# A minibinder against the helical face of a transcriptional regulator

Target, a transcriptional regulator or one domain of it: MTTTDAAEAAGTETGPEEIVTDHDRGIHGYHHQKAEHLKRLRRIEGQVRGLQRMVDEDVYCIDILTQVSASTKALQSFALQLLEEHLRHCVADAAVKGGEEIDAKVEEATKAIARLLRT

Starting minibinder, 76 residues: GLTIAQLKALIGLFFPAIKELFAKRPKTDEEWEQAKKDLKGKMDESIDTSDVDMTPEDRREAKRKFRRIIRAIFKR

Co-folded model of the target and the binder:
């Protein structure tokens, strides 16, 4: 419900999920990191649009597969960067709540790395 | 045990090695075993030579934690 309020009106659901709480605005590059992530994703989007043009133009499929491979590598690199950033933030958050959550977050990240490696 | 600052720094040493693993993606069982050994050795050396302020006991604890993580990553 979005309400709620408070002046509420703010959503507590997925809608304006770009919105984070005020105390999450670490000057530690939080907003800079988001902009950098979006820039990388826009570059990958351009690679996918290039694939669309190659298909439309009947480019030899092996050449298309080479570009698919490049895009896959770009996404994997992006995923690893997100994961490193996530772990660094989890460690910072554990300073507030105590250290036990760190082990659980590391295990979660370990499983994510393992899945990515076998993809 | 390890402090929060120590853990953050160690994560920063670990992910470059993970990125290299993805660049040289293993394909055979032999390559997987070698990659696991290489990652373990690189992380052990990074822990031993890092500027992170750790006691000898902290260094041993860090090595145990990352060896466990590495085994889990390479688990079939």
């Amino acid at each position: 419900m979005t309400t709620t309020d408070a002046a509420e009106a703010a959503g507590t659901e997925t809608g304006p999920e770009e919105i984070v709480t005020d105390h999450d605005r670490g000057i530690h590059g939080y907003h800079h990191q988001k902009a950098e992530h979006l820039k990388r994703l826009r570059r990958i989007e351009g690679q996918v649009r290039g694939l669309q043009r190659m298909v439309d133009e009947d480019v030899y499929c092996i050449d298309i597969l080479t570009q698919v491979s490049a895009s896959t590598k770009a996404l994997q690199s992006f995923a690893l960067q997100l994961l490193e950033e996530h772990l660094r933030h989890c460690v910072a958050d554990a300073a507030v709540k105590g250290g036990e959550e760190i082990d659980a977050k590391v295990e979660e990240a370990t499983k994510a790395i393992a899945r990515l490696l076998r993809t | 045990g390890l402090t929060i600052a120590q853990l953050k720094a160690l994560i920063g040493l670990f992910f470059p090695a993970i990125k290299e693993l993805f660049a040289k993606r293993p394909k055979t069982d032999e390559e997987w075993e070698q990659a696991k050994k290489d990652l373990k050795g690189k992380m052990d050396e990074s822990i031993d030579t890092s500027d992170v302020d750790m006691t000898p006991e902290d260094r041993r604890e860090a090595k145990r934690k990352f060896r466990r993580i590495i085994r889990a990553i390479f688990k079939r």

The site was a largely hydrophobic, helical surface running from target Q76 to the end of the chain. Helix 1 of the binder lay along it, with I4, L7 and K8 against target V91, I11 and F15 against target L87, and L21 and F22 against target L117. Helix 3 covered target V106, T110 and I113, and the backbone near the binder's C terminus hydrogen-bonded to target R118. Helix 2 contributed W32.

All structures and binding effects described here were computed with a model, and none was measured. Each candidate in this ranked series was made from the current lead, meaning the best design up to that point, and was compared with it.

## The target's C-terminal helix

The first candidate combined L21D and I73V. Benchmarked against the starting design, it ranked far lower for predicted binding and was set aside. Binder L21 had rested on target L117, while I73 had lain against target T110 and I113 and made a backbone hydrogen bond to R118. The variant could not be placed reliably on the target, so its contacts were unknown. Aspartate beside a leucine would be costly to strip of water, and valine would fill less space than isoleucine, but the two effects could not be separated.

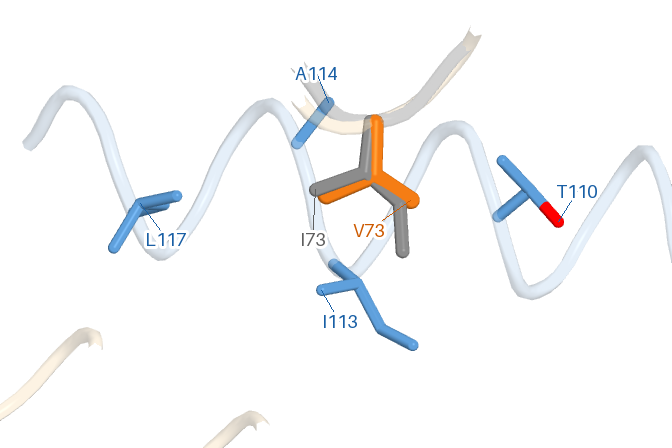
I73V, laid onto the earlier design's pose near target T110, I113, A114 and L117, with the old side chain in gray, the new one in orange and the target's residues in blue. These views use one predicted model apiece and draw its polar contacts as dashes; only those that persist from model to model count as bonds in the text.

I69L was assessed next, and the computed verdict was neutral. In helix 3, isoleucine had touched both target V106 and T110, whereas leucine kept only V106. The two side chains have the same size and differ in branching, so the position appeared to tolerate some change of shape while it stayed hydrophobic. The starting design remained the current lead.

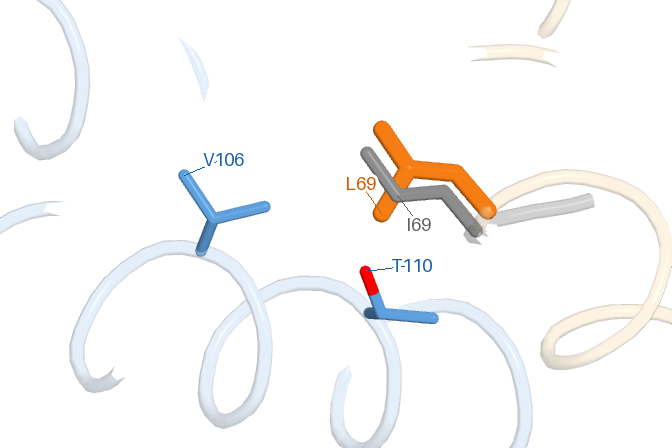
I69L beside target V106 and T110.

A candidate with L21F and F22L was then built from the current lead. It was predicted to be by far the weaker binder and was dropped. Before the exchange, binder F22 had spanned target L80, L116 and L117, with L21 alongside it on L117; afterwards, no dependable complex emerged. The binder's composition was unchanged, which suggested that this patch depended on where the ring and the branched chain sat, although either mutation might have caused the loss.

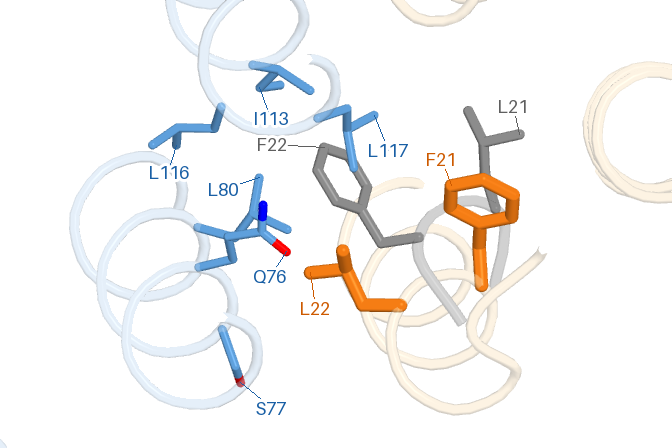
L21F and F22L with target Q76, L80, I113, L116 and L117.

With R25K on the binder, predicted binding was up, and this candidate became the current lead. From the loop after helix 1, arginine had hydrogen-bonded to target Q76 and to the backbone of L117, while also leaning on that leucine. Lysine kept the interactions with L117, though it lacked the bond to Q76 in this model, and farther away binder I11 gained a contact with target R88. A compact positive group may have suited the exposed carbonyls at the end of the target helix, but the contacts alone did not clearly explain the gain.

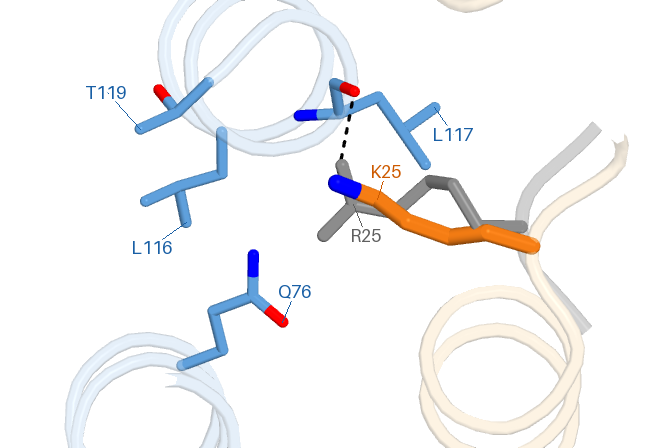
R25K near target Q76, L116, L117 and T119.

## Binder helix 1 along target L80 to A95

When F15N was made in the current lead, modelled binding went down sharply, and the mutation was rejected. The phenylalanine had sat in the middle of the interface, where in the starting design it met target L83, E84, L87 and I113. With asparagine, the model found no convincing way to dock the binder. A short polar amide probably could not replace the broad nonpolar surface of the ring.

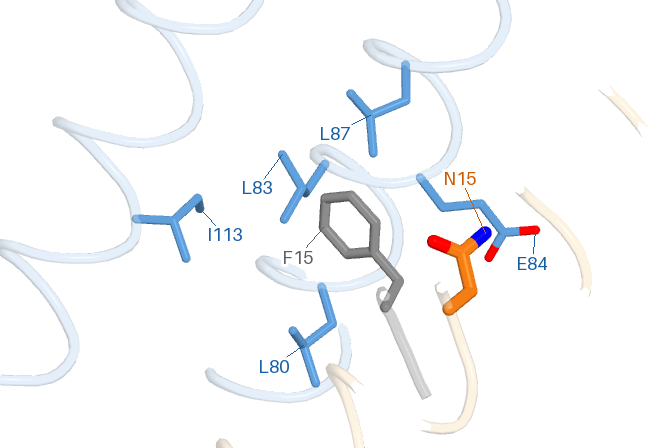
F15N among target L80, L83, E84, L87 and I113.

The next candidate carried I4L and R76F, near opposite ends of the binder chain. Set against the current lead, it ranked lower for predicted binding and was not kept. Leucine at position 4 retained target V91 and A95 and added A94. Binder R76 had only grazed target R118, whereas phenylalanine settled against both A114 and R118. Elsewhere, however, binder I11 lost target R88, and binder K75 lost its backbone hydrogen bond to R118. The added packing may have come at the expense of the overall fit, though neither mutation could be singled out.

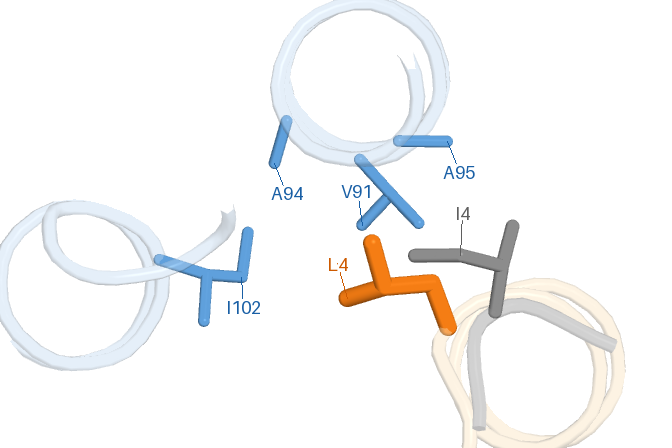
I4L with target V91, A94, A95 and I102.

For K8L, the computed verdict was a large gain, and the candidate took over as the current lead. Lysine at this helix 1 position had lain against target V91. Leucine held that contact and also packed against target R88. The likely explanation was that the site called for hydrocarbon, since an arginine offers a nonpolar stem as well as a charged tip. Leucine could cover that stem and the valine together, and it also removed a positive charge from the neighbourhood of R88.

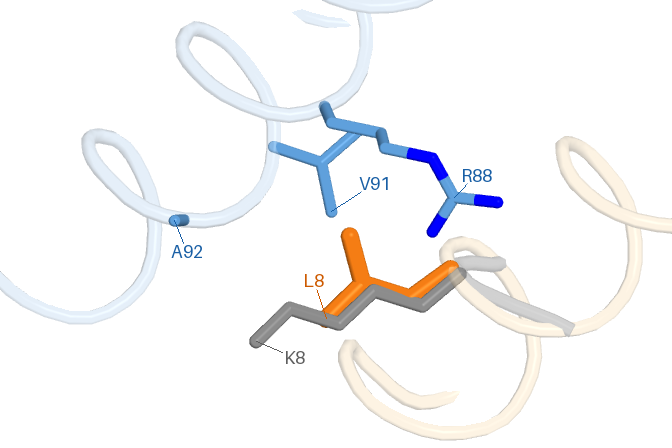
K8L facing target R88, V91 and A92.

K19R and D58E were built into that lead together. The result was predicted to be the stronger binder, and both mutations were carried forward. Binder K19 had touched target L80, hydrogen-bonded to Q81 and formed a salt bridge with E84; arginine retained only the salt bridge. Position 58, in helix 3, made no lasting contact with the target as either acid. Meanwhile binder I4 gained target A94, and binder F22 lost target Q76. Arginine's guanidinium group can pair well with a carboxylate, and glutamate favors a helix more than aspartate does, so either mutation could have helped. The contacts did not settle the matter.

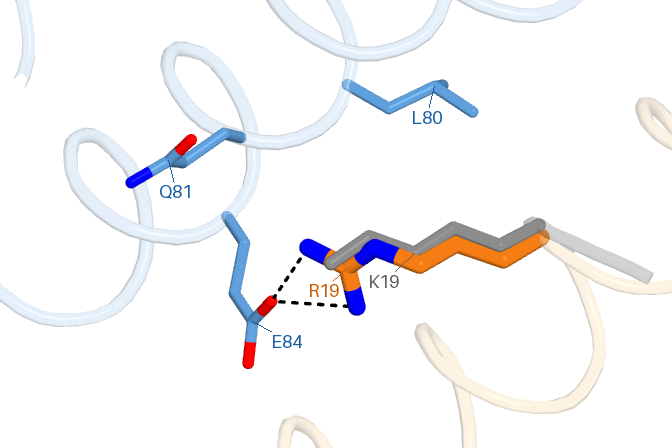
K19R near target L80, Q81 and E84.

## The rim and the centre of the interface

With A72E on the binder, predicted binding was about flat, and the current lead was retained. Alanine in helix 3 had only brushed target T110 and A114, and glutamate did the same. The position seemed to lie on the rim, where a carboxylate could stay in water at little cost and with little benefit.

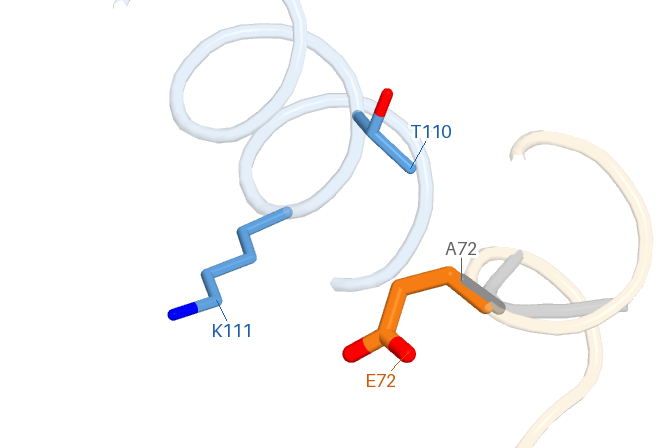
A72E beside target T110 and K111.

Making F15Y and K25M together sent modelled binding far down, and neither was kept. In the current lead, binder F15 packed against target L83, E84 and L87. Binder K25 touched target L117 and, in this lead, hydrogen-bonded to Q76 and to the backbone of L116 and L117. The variant gave no trustworthy bound structure. Tyrosine would bring a hydroxyl into a mostly nonpolar site, and methionine could not donate lysine's hydrogen bonds, but this candidate alone could not apportion the loss.

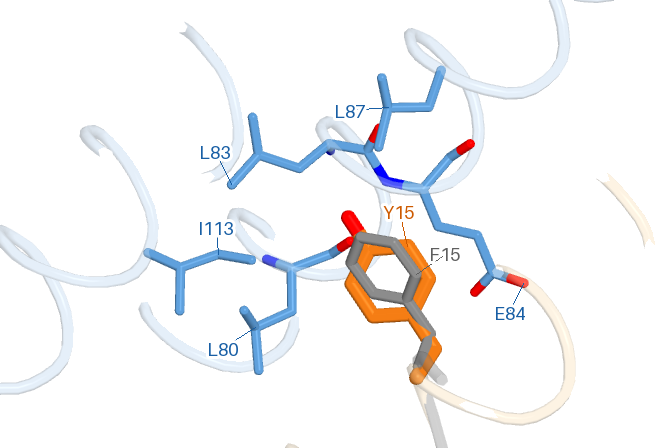
F15Y, laid onto the earlier design's pose, among target L80, L83, E84, L87 and I113.

The I11E candidate, compared with the current lead, ranked far lower for predicted binding and was discarded. Isoleucine had packed against target L87 and R88. Glutamate stayed against R88, forming a salt bridge with it and a hydrogen bond to its backbone, but it gave up L87, and binder F14 lost its contact with target I113. The new polar bonds apparently did not repay the loss of hydrophobic packing and the cost of drawing a charge out of water.

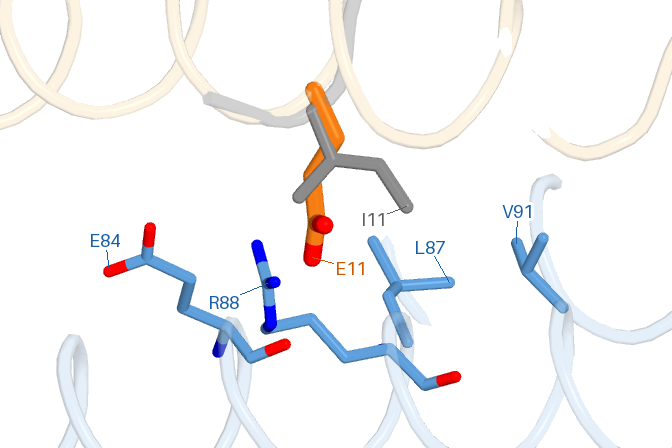
I11E with target E84, L87, R88 and V91.

## The flanks at target R118 and V91

F74Y was evaluated next, and the predicted verdict was a large loss, leaving the current lead in place. Both phenylalanine and tyrosine made a backbone hydrogen bond to target R118. The variant even added a backbone hydrogen bond between binder L8 and target R88, along with a contact between binder F22 and target Q76. These contacts did not explain the result. One possibility was that the ring served the binder's own packing, which a hydroxyl could have disturbed.

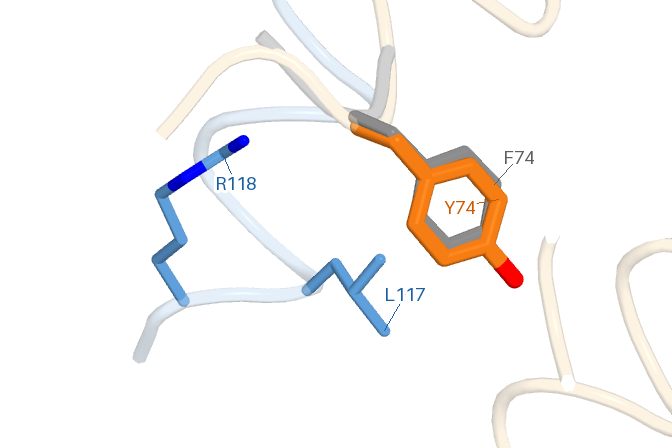
F74Y near target L117 and R118.

Built from the same lead, the L7Y candidate was predicted to be the weaker binder and was not adopted. Tyrosine touched target V91 and I102, just as leucine had, but binder F14 no longer reached target I113. The larger, more polar side chain may have shifted helix 1 enough to loosen the fit farther along.

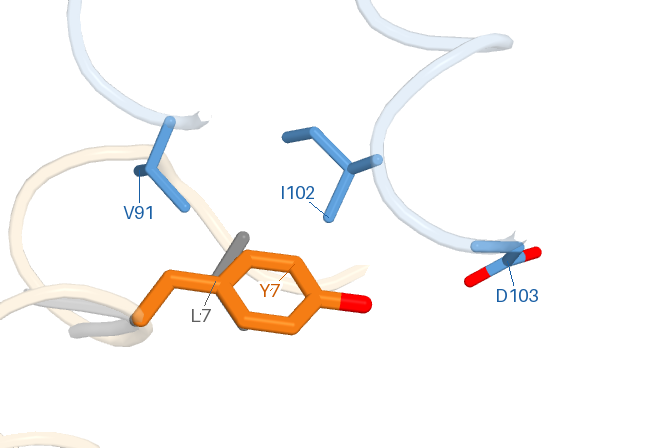
L7Y facing target V91, I102 and D103.

With I11Q and F74Y on the binder, computed binding was far down, and the current lead stood. Where isoleucine had sat firmly on target L87 and R88, glutamine only skimmed E84, L87, R88 and V91. Binder position 74 lost its backbone bond to target R118 and had no stable contact left. Binder I4 also parted from target V91, and L8 from both R88 and V91. New contacts, from binder L2 to target D103 and V106 and from binder F22 to target Q76, suggested that helix 1 had been reseated. Because F74Y had been very costly alone, the share due to glutamine was uncertain.

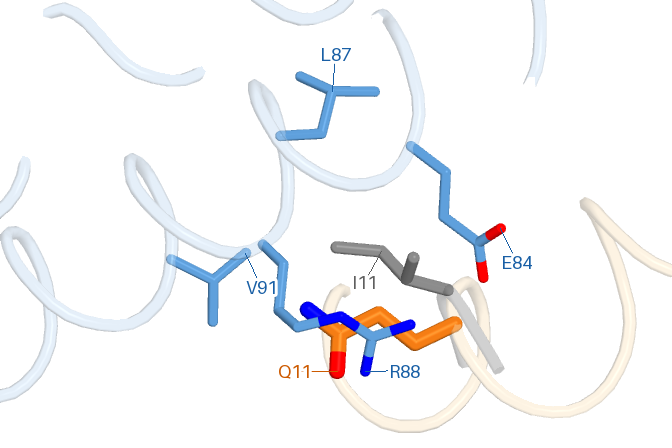
I11Q with target E84, L87, R88 and V91.

## The binder's loop and the adjoining turns of helix 1

When K25M was made by itself, predicted binding fell steeply, so lysine was retained. Methionine lost the hydrogen bonds to target Q76 and to the backbone of L116 and L117, as well as the packing on L117, and lay against target K73 instead. Binder R19 gained target L80 and F22 gained Q76, while binder I4 lost target A94 and F14 lost I113. Arginine and lysine had both bonded to the backbone at the end of the target helix, which suggested that position 25 needed a positively charged hydrogen-bond donor. This mutation could also have accounted for the earlier loss with F15Y, leaving the effect of that tyrosine unresolved.

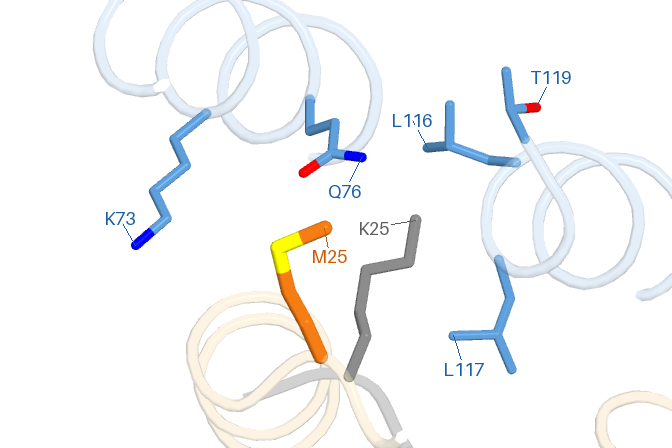
K25M near target K73, Q76, L116, L117 and T119.

Benchmarked against the current lead, the F15V candidate ranked far lower for predicted binding and was set aside. Phenylalanine had covered target L83, E84 and L87, whereas the valine variant had no reliable placement. Valine is nonpolar, yet it fared much as asparagine had, so hydrophobicity alone seemed insufficient. Both replacements are much smaller than phenylalanine and less suited to a helix, and either property could have mattered.

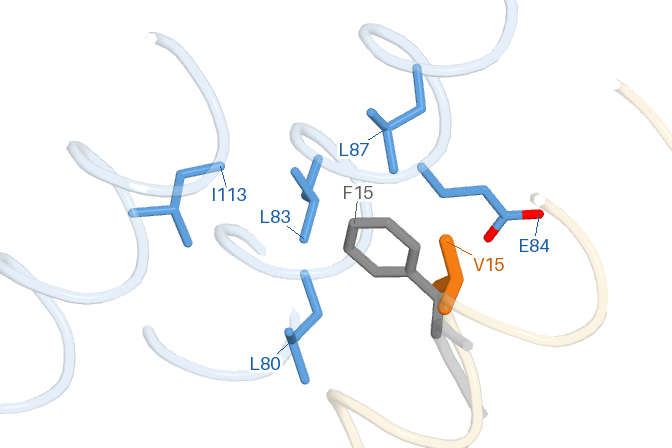
F15V among target L80, L83, E84, L87 and I113.

For R19P, the computed verdict was a large loss, and arginine stayed. Its salt bridge to target E84 disappeared, proline made no persistent contact in its place, and binder F14 lost target I113. Proline also lacks the backbone NH needed for helical hydrogen bonding, so the loss probably reflected distortion of helix 1 as well as the missing charge pair.

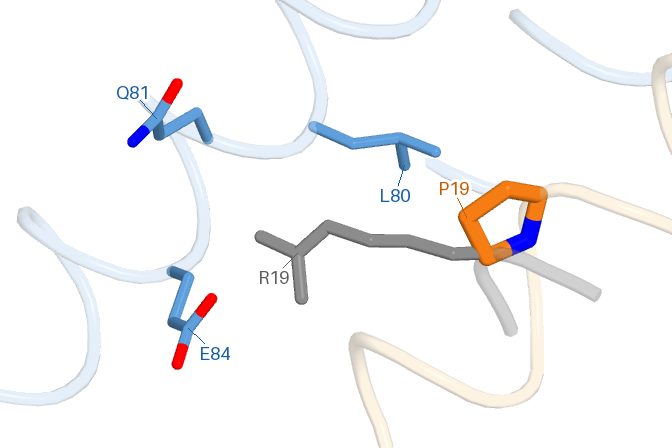
R19P near target L80, Q81 and E84.

## The whole interface

The best design overall carried K8L, K19R, R25K and D58E. It ranked far above the starting design for predicted binding, and its interface was modelled with confidence.

Final sequence: GLTIAQLLALIGLFFPAIRELFAKKPKTDEEWEQAKKDLKGKMDESIDTSDVDMTPEERREAKRKFRRIIRAIFKR

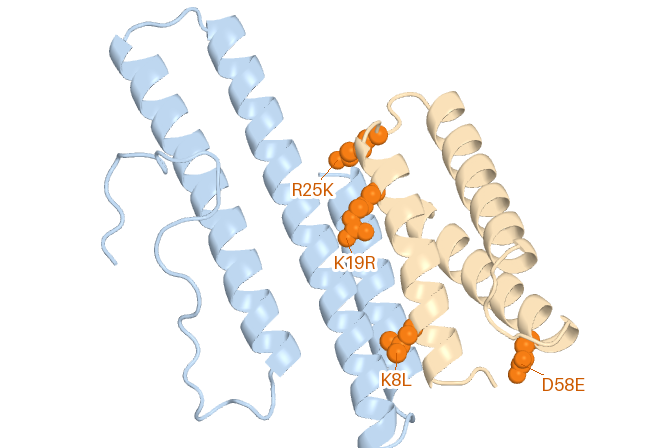
The whole final complex, with the target in pale blue, the binder in pale orange and the side chains that differ from the start as orange spheres.

The predictions favored a continuous hydrophobic face on binder helix 1. At one end, aliphatic I4, L7 and L8 surrounded target V91, and leucine at position 8 gave the clearest gain. In the middle, binder I11 and the large ring of F15 covered target L87, with F14 on target I113 and I18 on target L80. At the other end, binder L21 and F22, joined by W32, gathered around target L117. On helix 3, aliphatic side chains at 69 and 73 covered target V106, T110 and I113.

The favored polar contacts bordered this face: lysine at binder position 25 for the backbone of target L116 and L117, a positive side chain at 19 for target E84, and backbone hydrogen bonds from 73 to 75 for target R118. Arginine at 19 and glutamate at 58 were supported only as a pair, while leucine at 69 and glutamate at 72 made little difference.

The predictions disfavored a small side chain at binder position 15, an acid at 11, methionine at 25, proline at 19 and tyrosine at 7 or 74. They also went against the paired mutations L21D with I73V, L21F with F22L, and I4L with R76F. On this target, added contacts were a poor guide to predicted binding when they displaced the central hydrophobic packing or the hydrogen bonds at the end of the target helix.